Tuning a nanobody against a Pseudomonas DUF3077 protein

The target is a DUF3077 domain-containing protein from Pseudomonas.

Target sequence: MNNDSPFIATVALEYPAPPAVQTILDSLGQVERGALAKRLNYLAKGHGDNSADFDWGVCVGYADMLFLTGRIDSYKQEALAKHAKELRSSR

Starting nanobody, numbered sequentially along the chain: QVQLQESGGGLVQAGGSLRLSCAVSGSISSFREVGWYRQAPGKQREFVASILNNGRTSYRDSVKGRFTISRDNAKNTVYLQMNSLKPEDTAVYYCNAVGKYPLVFYDSDRYWGQGTQVTVSS

The predicted pose of the binder on its target:
Amino acid sequence: MNNDSPFIATVALEYPAPPAVQTILDSLGQVERGALAKRLNYLAKGHGDNSADFDWGVCVGYADMLFLTGRIDSYKQEALAKHAKELRSSR
Amino acid sequence: QVQLQESGGGLVQAGGSLRLSCAVSGSISSFREVGWYRQAPGKQREFVASILNNGRTSYRDSVKGRFTISRDNAKNTVYLQMNSLKPEDTAVYYCNAVGKYPLVFYDSDRYWGQGTQVTVSS
Repeated sequence: MNNDSPFIATVALEYPAPPAVQTILDSLGQVERGALAKRLNYLAKGHGDNSADFDWGVCVGYADMLFLTGRIDSYKQEALAKHAKELRSSR
Repeated sequence: QVQLQESGGGLVQAGGSLRLSCAVSGSISSFREVGWYRQAPGKQREFVASILNNGRTSYRDSVKGRFTISRDNAKNTVYLQMNSLKPEDTAVYYCNAVGKYPLVFYDSDRYWGQGTQVTVSS
């Protein structure tokens, strides 16, 4: 693990995720992994005045951009979106 | 209308090989991704392999090293070379194509073939 990104790079996923979502996280650099983990954590537990729909939309936006930039295939895009929807529904 | 036609399925003994083809109507460059899923009786459809228009490939862990996905742009065809086949690879294999700009909420840019049966006997 590289320690050059002191805050966002240290963020770990706080809630269980399906294997496909873990694979996405493991495939990202430290900063990108921390950013995605942070957004999934916010969706799961809430953050400030954000609605659940807002947090859900941000996670879906991450999934879309990872797919559009060729970082993940559409199977992983859909797996991340499904997980985000499940977290949204639990909140 | 987008059409995907799978071929190359059949019956093969364990350890054997098959090559599946997915012919895509129109230009294959119209799609960001083409891939393969499979479904065995009584099970959910599962991801097998994909190839993106930038050449990046992805595989289900259980087929890595045995299956190879490839694309021939001139023939508008995607292939799945399946080596070292096992009885658990028995399934209907479906071609799947994804347009250039799919958002999670818009299924209209995702297309499926009718499937081709692969049966691996022991």

Every structure and binding verdict here comes from computation, with no experiment behind it.

Does the S58K mutant bind the target more tightly than the starting design does?

Prediction: No, less tightly. The substitution puts a long, positively charged lysine in place of a small serine in the binder's CDR2. Neither version settles into a reliable position on the target, so contacts cannot explain the drop. The starting design remains the running best.

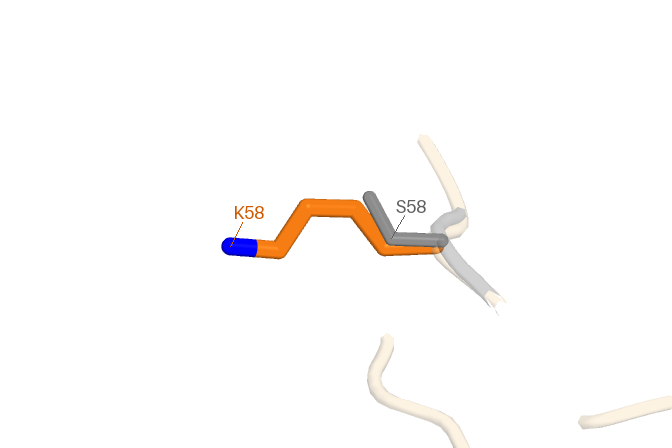
S58K, with the old binder laid onto the new pose, the old side chain gray and the new one orange; target residues, blue in close-ups, are too distant to be drawn. Here and below, any dashes link polar atoms that lie close in one sampled model; some don't hold up in repeat predictions, and the text doesn't count them.

True or false: F105S would impair recognition of the target?

Prediction: True, recognition would be impaired. An aromatic ring in the binder's CDR3 gives way to a small, polar side chain. The docking is uncertain both before and after, leaving the cause unclear, and the substitution is dropped.

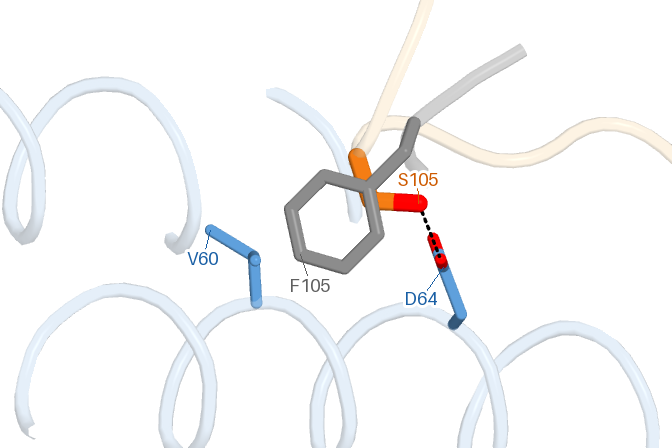
F105S near target V60 and D64, with the old binder laid onto the new pose.

How does F105L change binding to the target?

Prediction: It erodes binding. Leucine keeps this CDR3 position hydrophobic, but the mutant still has no dependable placement to interpret. Neither a polar nor an aliphatic replacement has helped, so F105 stays for now.

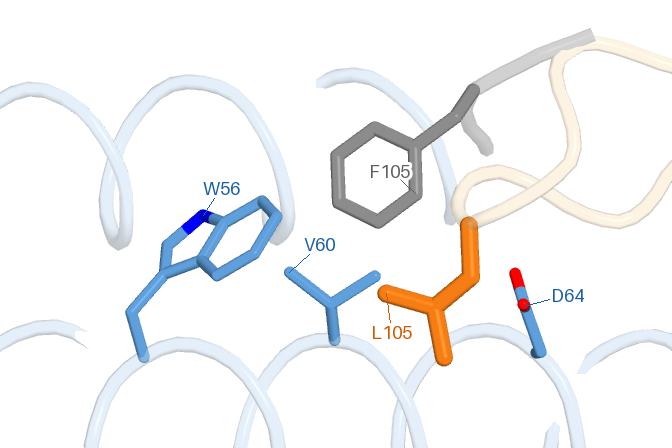
F105L with target W56, V60 and D64.

Could R56W boost the binder's affinity for the target?

Prediction: No, it likely reduces binding. In CDR2, a flexible, charged hydrogen-bond donor becomes a bulky aromatic. With the complex poorly defined in both cases, no particular contact can be blamed. The binder keeps R56.

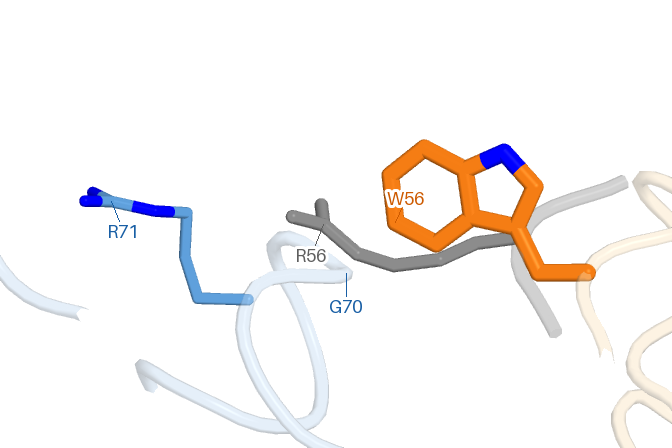
R56W with target G70 and R71.

In which direction does E33D push binding?

Prediction: Nowhere; it stays about where it was. Aspartate keeps the negative charge at this CDR1 position on a shorter side chain. Unlike the starting design, the mutant has a readable interface, where D33 rests against target D73 and S74 and hydrogen-bonds to both the backbone and side chain of S74. That brings no overall gain, so E33 is retained.

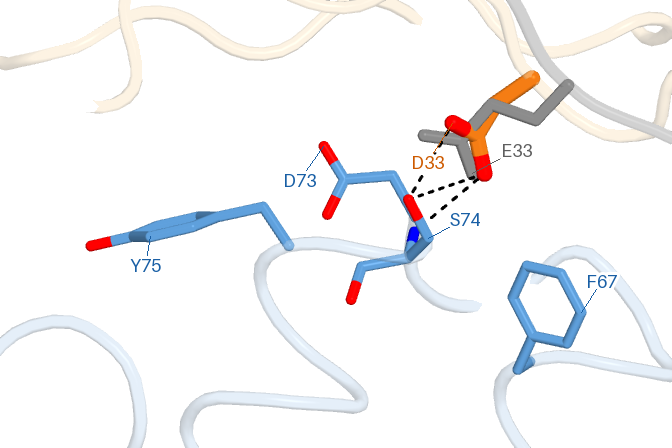
E33D with target F67, D73, S74 and Y75.

Does the F105G mutant bind more tightly than the running best does?

Prediction: Yes, more tightly. The binder now adopts a defined position, although G105 itself makes no lasting contact with the target. Its neighbor V104 lies against target V60, Q77 and A81 and forms a backbone hydrogen bond to D64.

Because serine and leucine both fared poorly, trimming the side chain is not enough. Glycine may permit a backbone shape that lets CDR3 settle against the target. F105G becomes the running best.

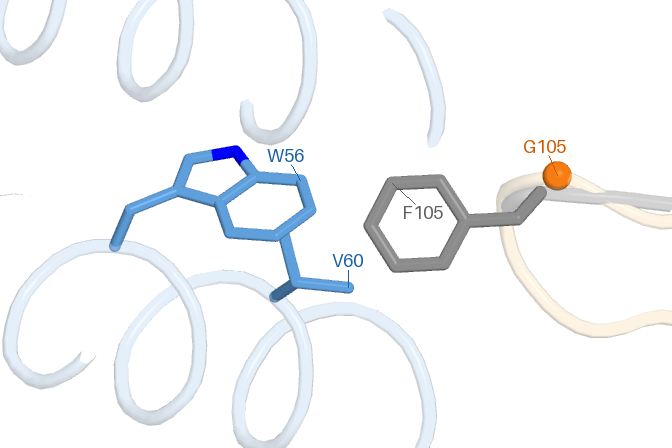
F105G with target W56 and V60.

True or false: V104A would impair recognition of the target?

Prediction: False; recognition would improve. Alanine at this CDR3 position keeps the backbone hydrogen bond to target D64 and still touches Q77, but no longer reaches V60 or A81. Binder R110 also loses its hydrogen bond to Q77.

These losses do not explain the gain, though they suggest that valine's extra reach is dispensable. V104A joins F105G in the running best.

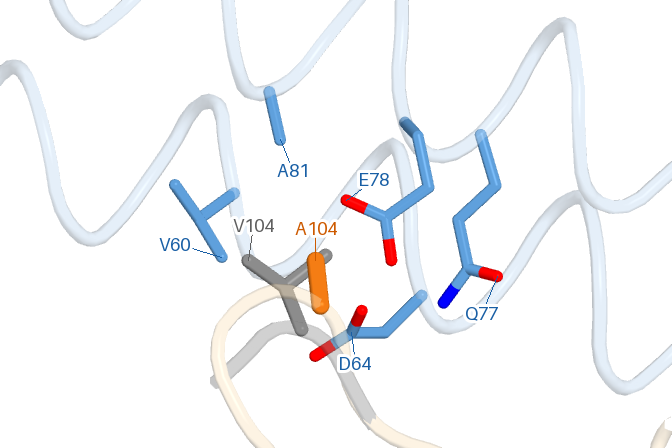
V104A with target V60, D64, Q77, E78 and A81.

What does A104P do to binding?

Prediction: It erodes binding. A104 has its backbone bonded to target D64 and its side chain near Q77, whereas the proline mutant cannot be placed with confidence. Proline has no backbone NH to donate and restricts the loop's shape, and either could disrupt the link to D64. Alanine stays.

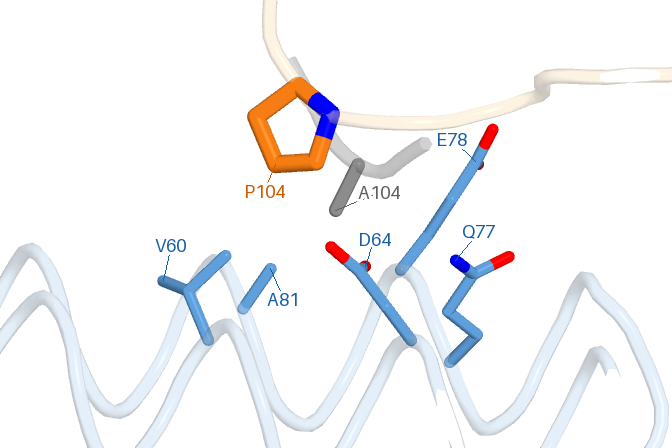
A104P with target V60, D64, Q77, E78 and A81.

Could E33I strengthen the binder's hold on the target?

Prediction: No, it likely weakens binding sharply. In the running best, E33 sits against target F67, D73 and S74, hydrogen-bonding to the backbone and side chain of S74. Isoleucine's side chain cannot form those bonds, and the docking becomes unreliable. Since aspartate was tolerated earlier, a carboxylate facing S74 seems to matter more than exact length. E33 is kept.

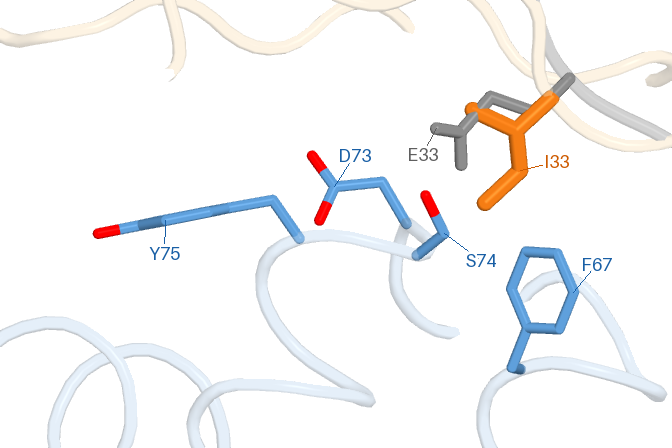
E33I with target F67, D73, S74 and Y75, the mutant laid onto the earlier design's pose.

In which direction does L52P push binding?

Prediction: Steeply downward. The binder's L52, in CDR2, nestles against G70 and D73 in a target loop. With proline there, no trustworthy arrangement emerges. The ring probably removes leucine's reach and may also distort the CDR2 backbone. The substitution is discarded.

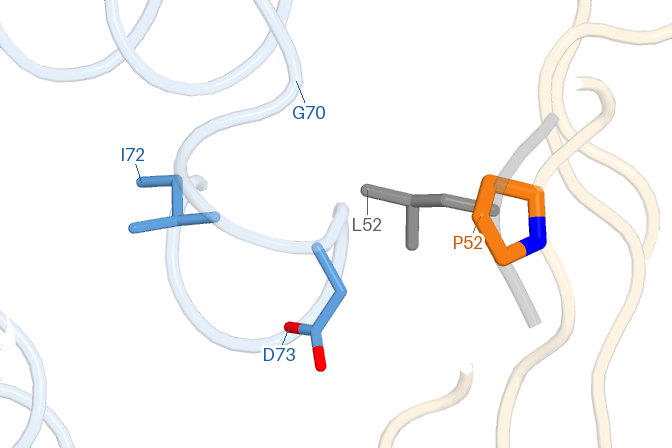
L52P with target G70, I72 and D73.

Does the Y101F mutant bind more tightly than the running best does?

Prediction: No, about as tightly. Y101 in CDR3 only grazes target L68, and phenylalanine makes no persistent contact at all. Binder R110 regains its hydrogen bond to Q77 without changing the verdict. The tyrosine hydroxyl appears to contribute little, and the running best is unchanged.

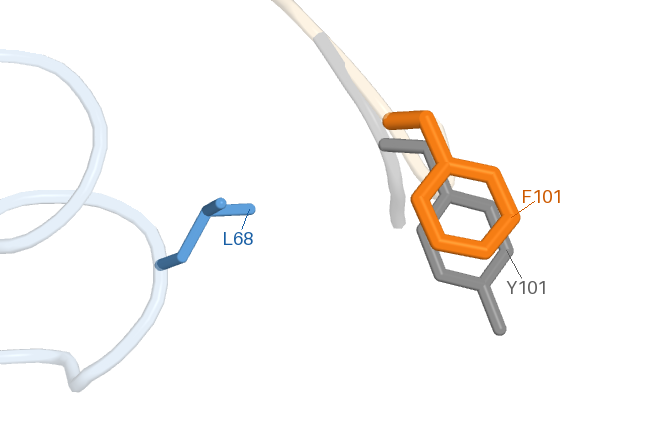
Y101F with target L68.

True or false: S58M would impair recognition of the target?

Prediction: True, recognition would be severely impaired. S58 in CDR2 hydrogen-bonds to target D73. Methionine is longer and has no hydroxyl, and the mutant loses its well-defined seat on the target. Lysine also did worse here in the starting design, which suggests a site suited to a small polar side chain. Serine stays.

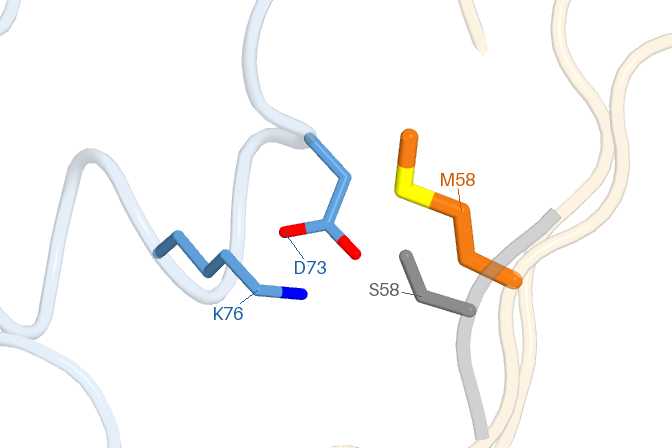
S58M with target D73 and K76.

How does P102Y change binding?

Prediction: It boosts binding greatly. P102 in CDR3 touches target F67 and makes a backbone hydrogen bond to Q77. Tyrosine gives up that bond but spreads across F67, Q77 and E78 and hydrogen-bonds to E78. A broad ring with a polar tip plausibly suits this mixed hydrophobic and polar stretch of helix.

The rest of the interface adjusts too. Binder S50 now meets target D73, V98 meets S74, and R110 hydrogen-bonds to S74, while the S58 bond to D73 and the R110 salt bridge to E78 disappear. The gain may therefore partly reflect a shift in overall fit. P102Y is carried into the running best.

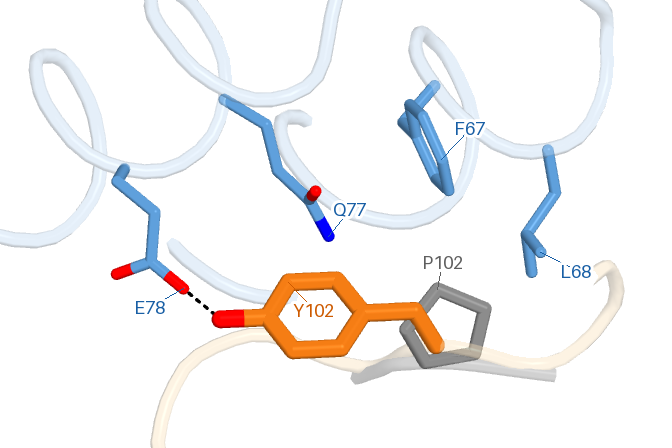
P102Y with target F67, L68, Q77 and E78.

Could V98I boost the binder's affinity?

Prediction: No, it likely reduces binding. V98 in CDR3 fits against target F67 and S74, and isoleucine touches the same residues. The contacts alone do not explain the decline, but the added carbon may crowd a space that valine already fills. V98 is retained.

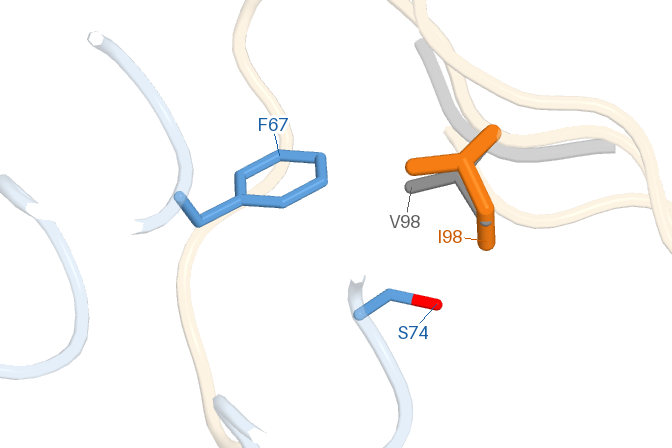
V98I with target F67 and S74.

In which direction does A104V push binding?

Prediction: Nowhere; it stays roughly level. Restoring valine preserves the backbone hydrogen bond to target D64 and the contact with Q77. It also reaches A81, and binder R110 recovers its salt bridge to E78, with no net benefit.

Alanine's earlier advantage does not recur with Y102 present, so the preference seems to depend on the surrounding loop. The running best keeps A104.

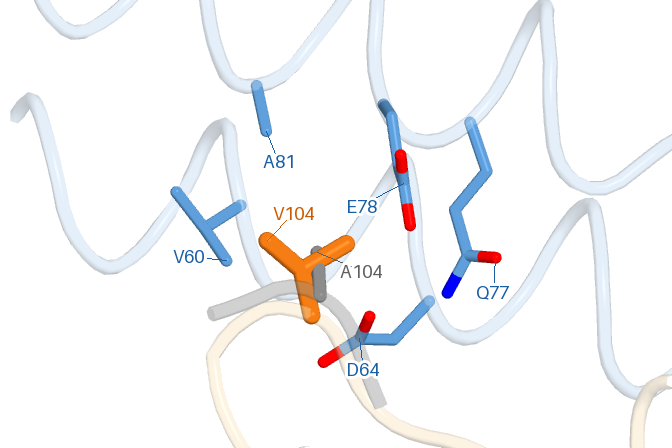
A104V with target V60, D64, Q77, E78 and A81.

Does the V98M mutant bind more tightly than the running best does?

Prediction: No, far less tightly. Methionine still touches target S74 but loses valine's contact with F67. Binder S50 stops pressing on D73 and R110 loses its hydrogen bond to S74, while the S58 bond to D73 and the R110 salt bridge to E78 return.

This undoes much of the rearrangement that came with P102Y. Together with the isoleucine result, it suggests that side chains larger than valine disturb the fit. V98 stays.

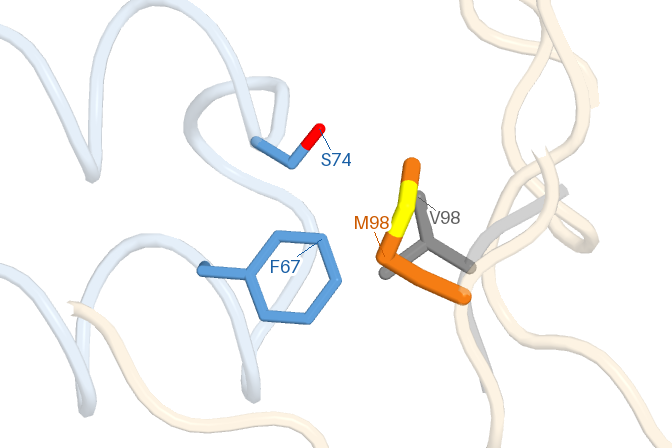
V98M with target F67 and S74.

The best design overall carries P102Y, V104A and F105G, all in CDR3. It is predicted to bind far better than the start, with moderate confidence in the modelled interface.

Final sequence: QVQLQESGGGLVQAGGSLRLSCAVSGSISSFREVGWYRQAPGKQREFVASILNNGRTSYRDSVKGRFTISRDNAKNTVYLQMNSLKPEDTAVYYCNAVGKYYLAGYDSDRYWGQGTQVTVSS

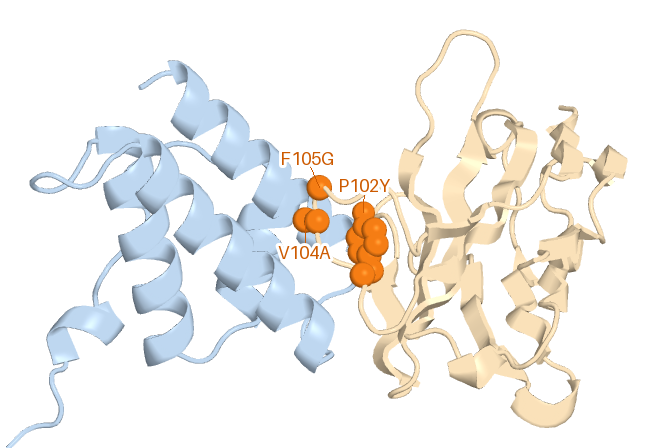
The whole final complex, with the target pale blue, the binder pale orange and the side chains that differ from the start as orange spheres.

The predictions favor a binder that covers the target's helical surface from D64 to E78, along with the intervening G70 to D73 loop. In CDR3, they favor tyrosine at 102 to span target F67, Q77 and E78, and a compact valine at 98 against F67 and S74. Position 104 needs a backbone able to bond to target D64, which alanine and valine both supply. Glycine does best at 105, apparently for loop shape, while 101 accepts either tyrosine or phenylalanine.

Outside CDR3, the preferred residues are an acidic one at 33 facing target S74, leucine at 52 against G70 and D73, and serine at 58, which in the final model hydrogen-bonds to target K76. Binder R56 bonds to the backbone of target G70, as does N54. Further support comes from positions that were never varied: binder R32 on target F67 and L68, F47 on Y75, S50 on D73, L103 on D64 and R110 on S74.

The predictions argue against proline at 52 or 104, isoleucine at 33, long side chains at 58, tryptophan at 56, serine or leucine at 105, and residues larger than valine at 98.